# Side-chain choices in a minibinder for PhiA

The starting design is a 78-residue minibinder that rests its second and third helices against the cell wall protein PhiA, from Mycosphaerellaceae. Every structure and binding effect described here is a computed prediction, not a measurement.

Target: MRTSHAIASLAAAAVLSAALPTAQNLTSFFLVTTTSRYAAGNTSALPSVNATSLFDADSSSSDLYQLRLIAPGYGSLPQFTIKDNALHTIAYGPHGNGEYDYESTEVEDGQELAFDPTPEERSNLSLEDGYLLAVNGQCTGWTVCLGAHDQQVISWKGNGTSCEARFIQAVKNAPY

Starting design: GNYDFDSLPEILAFFKPRIPQPLRNKLEDLIEHVKILGSSEKYLKEYFITLKGIAKHAGITDDEDVREILENIVRLTQ

Modelled complex:
């Protein structure tokens, strides 16, 4: 007695879960802060990261060419790329004059993460696991500290009394 | 004046189709600085120069128009 073979194979439904995009797959990304190193599932509720000038009427105009990062940010957020261990963002210079490729500077313990269109120092940033912003390969150490004018400023290993530890994640879609 | 706004979101919506994203961000940064630093004469001078630079990309080059927009920003941040 011969039995017909039922379908000998079941096509397993391939669950194609795309991992979070790596830096190699992103042309540009936004930054958010998180309390966990694990990839965030819903980034629209997370504090977004903005770049802002060191605006102070008593400062020289050259200080206005530097950007620092704050969280939470505004509604219209900067996009970043990463190349050669530096974050880049396109922004207009002081007074809305000129479009510049702002590049992150070298980050040291206790310092704010800063951007400059003509940095003198080589930066030391990377995206670990494709999405975690890291200093010299370390993802743990970012802090959000209360800075000048009550802005919440992103620093590496900030040592103020108002600092809170954070992770910084690269995300493809605007987090708002 | 031709620039009478009822809210900050209305100002942002007016500029959104008229300036590129990096300048939209710069405008929001300007508004935040008005909130944080206030509007004393020394800051108003810097705000005006900045807004003028942003507004020219929207085709707004008359200083009186730029001043009117800045006055609305200052009024609406209070």
């Amino acid at each position: 007695m011969r039995t017909s073979h039922a379908i000998a194979s079941l096509a397993a439904a391939a669950v194609l879960s795309a991992a979070l995009p790596t830096a190699q797959n992103l042309t540009s990304f936004f930054l958010v802060t998180t309390t966990s190193r694990y990839a965030a599932g819903n980034t629209s509720a997370l504090p977004s990261v903005n770049a802002t000038s060191l605006f102070d009427a008593d400062s020289s105009s050259s200080d206005l060419y530097q950007l620092r990062l704050i969280a939470p940010g505004y509604g219209s957020l900067p996009q970043f790329t990463i190349k050669d261990n530096a974050l880049h963002t396109i922004a207009y210079g002081p007074h809305g004059n000129g479009e510049y490729d702002y590049e992150s500077t070298e980050v040291e313990d206790g310092q704010e993460l800063a951007f400059d269109p003509t940095p003198e120092e080589r930066s030391n940033l990377s995206l670990e696991d494709g999405y975690l912003l890291a200093v010299n390969g370390q993802c743990t150490g970012w802090t959000v500290c209360l800075g000048a004018h009550d802005q919440q400023v992103i620093s590496w290993k900030g040592n103020g009394t108002s600092c809170e530890a954070r992770f910084i994640q690269a995300v493809k879609n605007a987090p708002y | 004046g031709n620039y009478d706004f009822d809210s900050l979101p209305e100002i942002l919506a007016f500029f959104k189709p008229r300036i590129p994203q990096p300048l939209r961000n710069k405008l929001e940064d300007l508004i935040e600085h008005v909130k944080i630093l206030g509007s004393s004469e020394k800051y108003l001078k810097e705000y005006f120069i900045t807004l003028k630079g942003i507004a020219k990309h929207a085709g707004i080059t008359d200083d009186e128009d730029v001043r009117e927009i800045l006055e609305n920003i200052v009024r609406l941040t209070q």

The binder's helix 2 runs past target Y92, N50, T52 and the Y74–S76 loop, reaching H149 and Q151. Helix 3 lies against target F55, A57 and H95. All replacements below are in the binder.

## 1. E46N

How does E46N affect the predicted favourability of binding?

It goes up, and this mutant becomes the best design so far. In helix 3, E46 touches target F55 and hydrogen-bonds to H95, whereas the shorter, neutral asparagine only grazes D56, A57 and H95. Elsewhere, binder K26 gains a hydrogen bond to target Y65 and binder D29 one to N50, while other contacts disappear. The local contacts do not explain the gain.

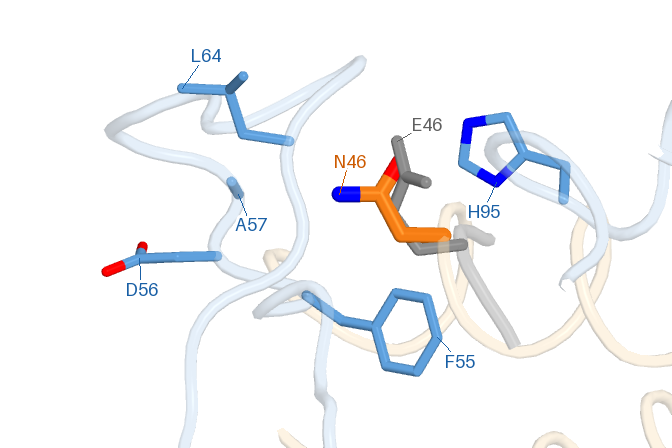
E46N, with the old side chain gray, the new one orange, and target residues including F55, A57 and H95 blue. In every panel, a dashed line is a polar contact in that particular model; only those that persist from model to model count as bonds in the text.

## 2. L23I/R24K

In short, what is the expected effect of L23I/R24K?

It should greatly diminish binding, and no reliable complex emerges. In helix 2, L23 rests on target Y92 and R24 skims S76. Isoleucine branches closer to the backbone and may fit the ring poorly, but neither replacement is tested alone.

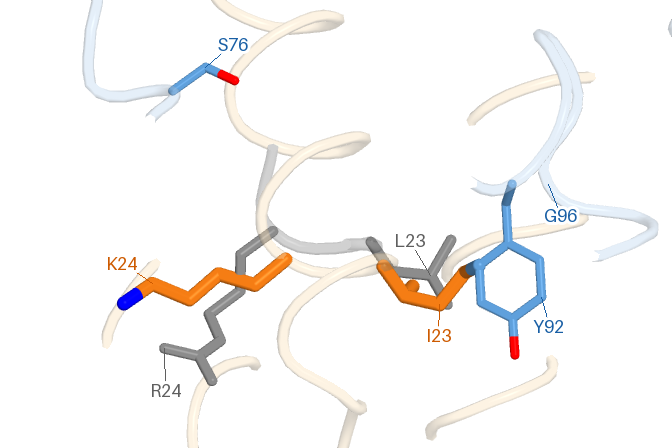
L23I/R24K beside target S76, Y92 and G96.

## 3. N46K/H57A

Is the binder predicted to bind better or worse after N46K/H57A?

Much worse, with its placement left uncertain. Lysine puts a long, positive side chain near target D56, A57 and H95, while alanine removes the helix 3 ring that meets target Y92. Either could be responsible.

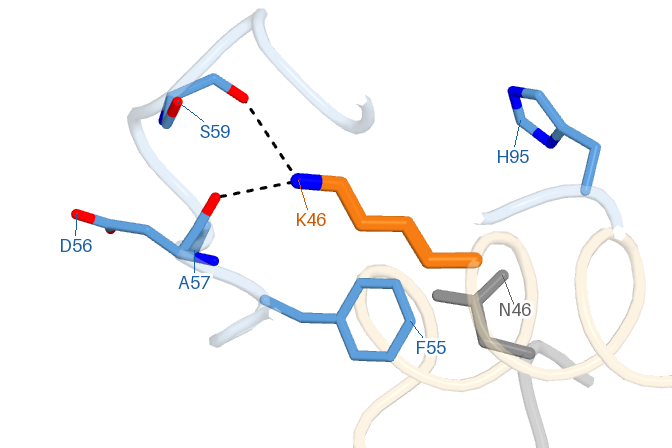
N46K near target F55, D56, A57 and H95.

## 4. D29A

Where does D29A stand against the best design so far in predicted binding?

Far behind, without a dependable binding arrangement. From the middle of helix 2, D29 hydrogen-bonds to N50 and T52 in a target strand. Alanine's methyl group can make neither bond, which suggests that this carboxylate anchors the helix.

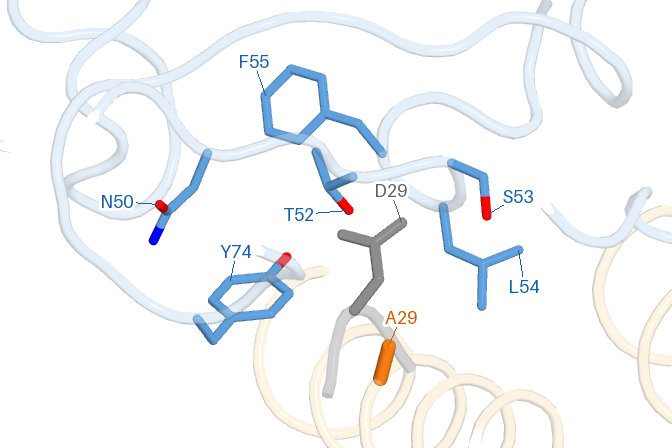
D29A facing target N50, T52 and Y74.

## 5. T50V

What does T50V do to the computed favourability of binding?

It drops sharply, and the complex cannot be modelled with confidence. Binder T50, in helix 3, touches target F55 and hydrogen-bonds to H95. Valine has nearly the same shape but no hydroxyl, so a small polar group probably matters here.

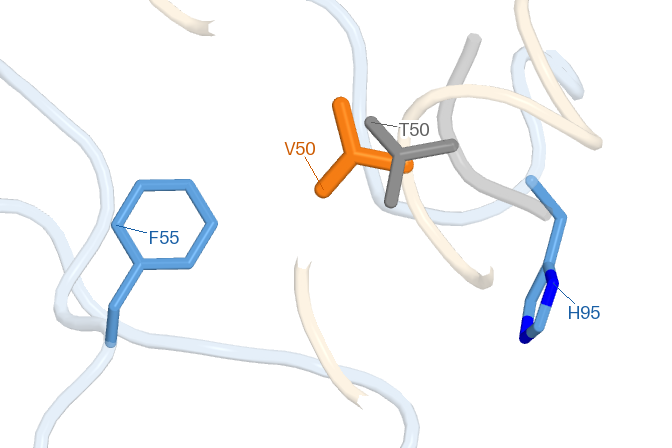
T50V beside target F55 and H95.

## 6. P20F/E28R

What effect is P20F/E28R expected to have on binding?

A severe weakening, with no trustworthy fit. P20, in the loop before helix 2, contacts target Y92, and E28 hydrogen-bonds to the backbone of target G75 and S76. Phenylalanine adds bulk and frees the loop, while arginine cannot accept hydrogen bonds as glutamate does. Their effects cannot be separated here.

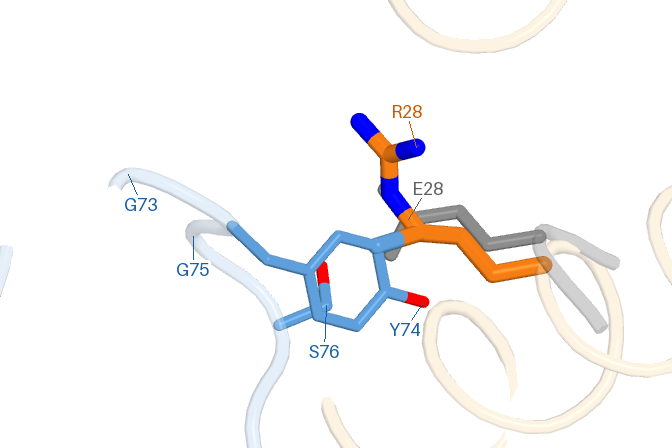
E28R at the target's G73–S76 loop.

## 7. E28D

Would modelled binding be better or worse after E28D?

Far worse, and the binder finds no convincing position. Aspartate keeps the charge but is one carbon shorter. Glutamate's length is probably needed to lie along target Y74 and G75 and reach the backbone of G75 and S76.

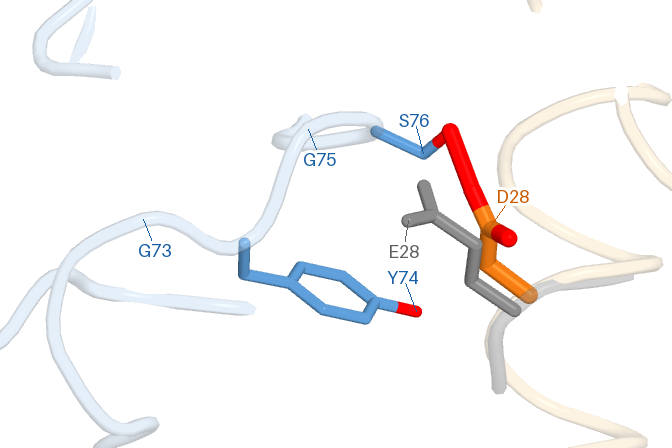
E28D beside target Y74, G75 and S76.

## 8. R24L/T50V

How does R24L/T50V compare with the best design so far in expected binding?

It falls far behind, again lacking a credible complex. Leucine removes a positive charge at the fringe near target S76, and valine removes the hydroxyl that bonds to target H95. T50V alone does similar harm, so little can be learned about R24L.

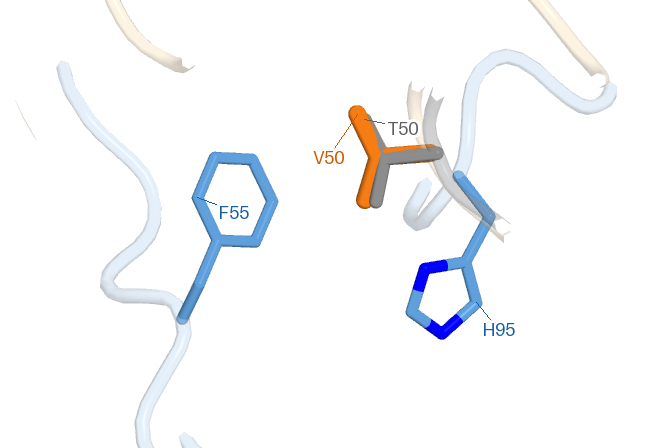
T50V near target F55 and H95, with the mutant laid onto the earlier design's pose.

## 9. K26A/K42F

How does the predicted favourability of binding respond to K26A/K42F?

It falls steeply, leaving the docking unresolved. K26 hydrogen-bonds to target Y65 and leans on Y92, both likely beyond alanine's reach. K42, in helix 3, lightly touches target A57 and D58, and phenylalanine offers that aspartate no opposite charge. Either change may contribute.

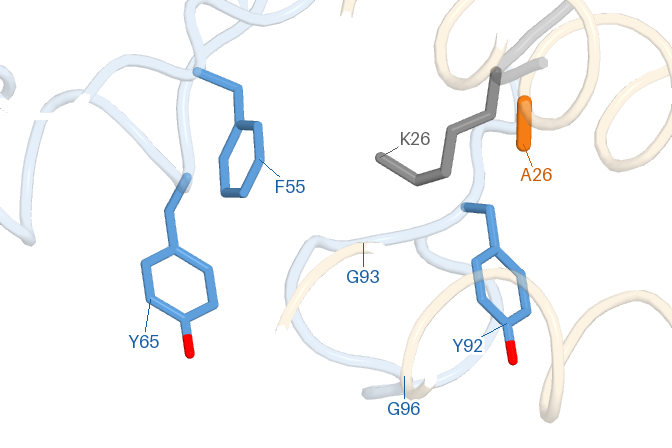
K26A among target F55, Y65 and Y92.

## 10. P20A

Briefly, what should P20A do to binding?

It is expected to weaken it greatly, and no well-defined complex results. Proline rings stack well on aromatic side chains such as target Y92, and they also stiffen loops. Alanine may give up both advantages.

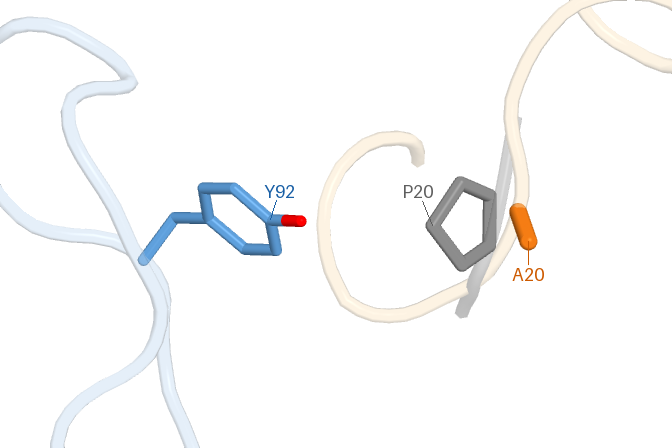
P20A next to target Y92.

## 11. I49S/T50Y

Does I49S/T50Y make predicted binding better or worse?

Much worse, with no reliable placement. Both helix 3 residues contact target H95. Serine offers less nonpolar surface than isoleucine, and tyrosine carries its hydroxyl much farther out than threonine does. Lost contact or crowding is plausible, but neither is isolated.

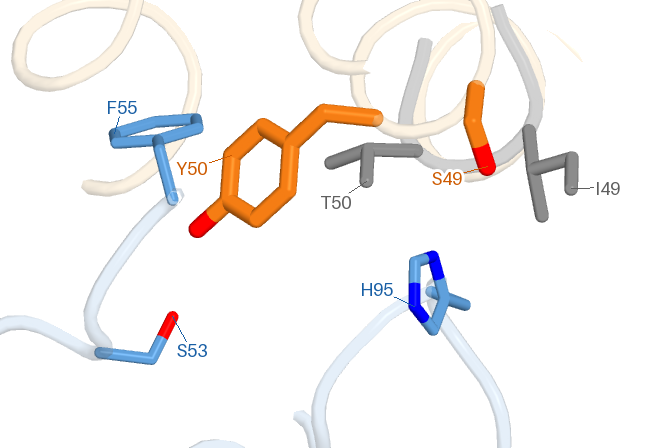
I49S/T50Y near target S53, F55 and H95.

## 12. K26R/E32Y

Where does K26R/E32Y rank against the best design so far in computed binding?

Ahead, and both replacements are carried forward. Position 26 trades target Y65 and Y92 for contact with F55 and P94 and hydrogen bonds to the backbone of S53 and P94. Arginine's broad tip, with several donors, suits such bridging. Y32 brushes target Y74, as E32 did, and now Q151 too. Binder I36 also gains contact with target Q151, and binder N46 bonds to the F55 backbone. Arginine looks the likelier contributor, though it is not tested alone.

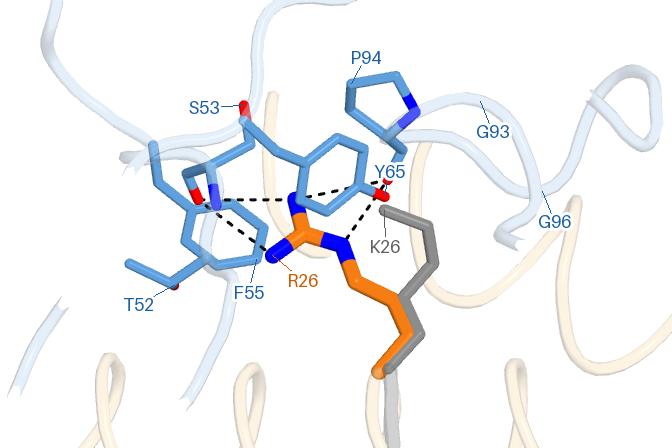
K26R among target S53, F55, Y65 and P94.

## 13. R24K/E28L

How is the modelled favourability of binding affected by R24K/E28L?

It goes far down, and the binder's position becomes uncertain. Lysine keeps the charge near target S76, but leucine's side chain cannot hydrogen-bond to the G75 and S76 backbone. That fits a need for glutamate at 28, although R24K could share the blame.

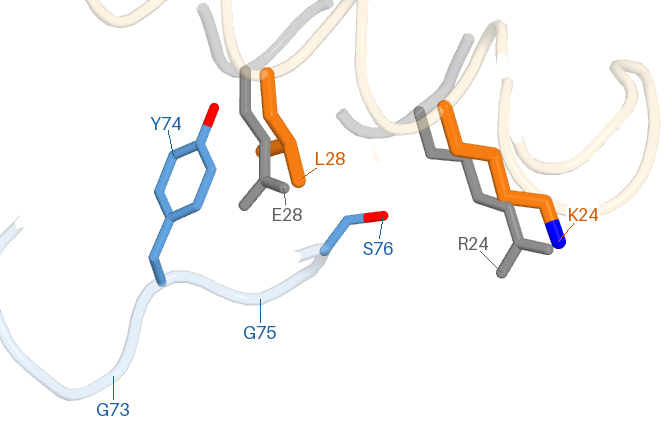
R24K/E28L by target Y74, G75 and S76.

## 14. Y43F/H57N

What is the expected effect of Y43F/H57N on binding?

It should diminish binding, so the pair is dropped. In helix 3, F43 keeps the contact with target D56 and adds F55, and binder N46 gains contact with target H95. However, H57 lies against target Y92 and hydrogen-bonds to the G96 backbone, while the smaller asparagine only skims them. That loss may outweigh the gains, though the two replacements are not separated.

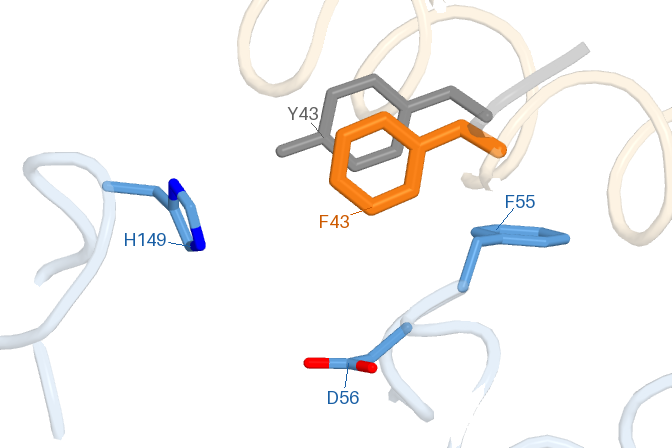
Y43F near target F55, D56 and H149.

## 15. H33Y/N46E

Would the binder be predicted to bind better or worse after H33Y/N46E?

Better, and both replacements are kept. In helix 2, H33 touches only target F55, whereas the larger tyrosine meets T52, L54, F55 and Q151 and hydrogen-bonds to Q151. The restored E46 gives up asparagine's bond to the F55 backbone, touches F55 and A57, and bonds to H95, while binder T50 loses its own bond to H95. Since E46N helped earlier, tyrosine may drive this gain, or the preference at 46 may depend on its neighbours.

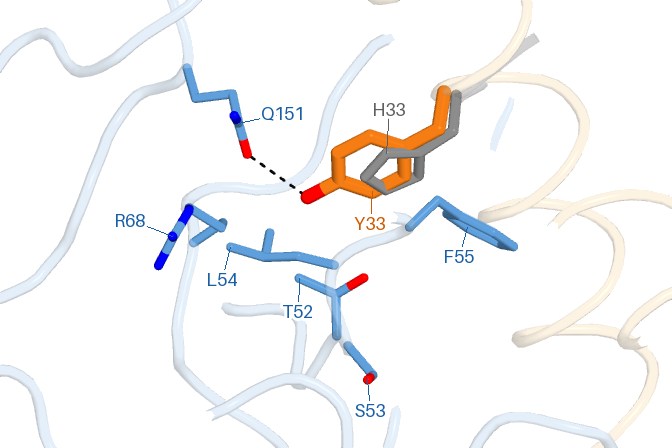
H33Y among target T52, L54, F55 and Q151.

## What PhiA wants from a binder

The last mutant is the best overall. It differs from the start by K26R/E32Y/H33Y, has a confidently modelled interface and is predicted to bind far better.

Final design: GNYDFDSLPEILAFFKPRIPQPLRNRLEDLIYYVKILGSSEKYLKEYFITLKGIAKHAGITDDEDVREILENIVRLTQ

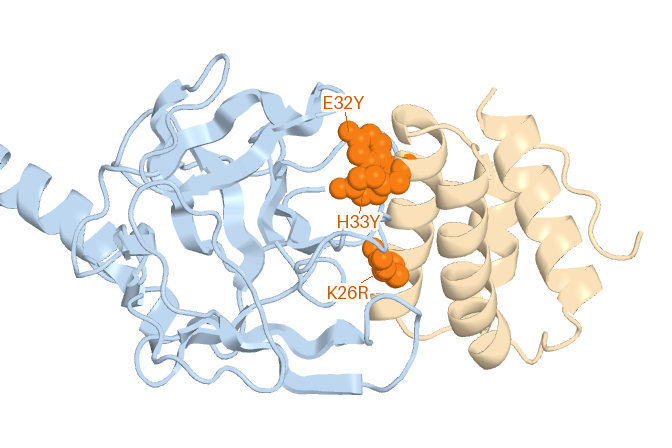
The final complex, with the target pale blue, the binder pale orange and side chains that differ from the start as orange spheres.

The predictions most clearly favour keeping three binder residues in or just before helix 2: proline at 20 against target Y92, full-length glutamate at 28 for the G75–S76 backbone, and aspartate at 29 for N50, T52 and Y74. In helix 3 they favour threonine at 50 beside target F55 and H95, although its hydrogen bond is absent from the final model.

Evidence from paired replacements supports arginine at 26 to bridge the target's S53 and P94 backbones, tyrosine at 32 against A71 and Y74, tyrosine at 33 between F55 and Q151, and histidine at 57 against Y92. Position 46 accommodates glutamate or asparagine.

The predictions argue against removing the proline at 20, shortening the acid at 28, or stripping the polar groups from 29 or 50. Even replacements as mild as E28D and T50V are predicted to be very costly.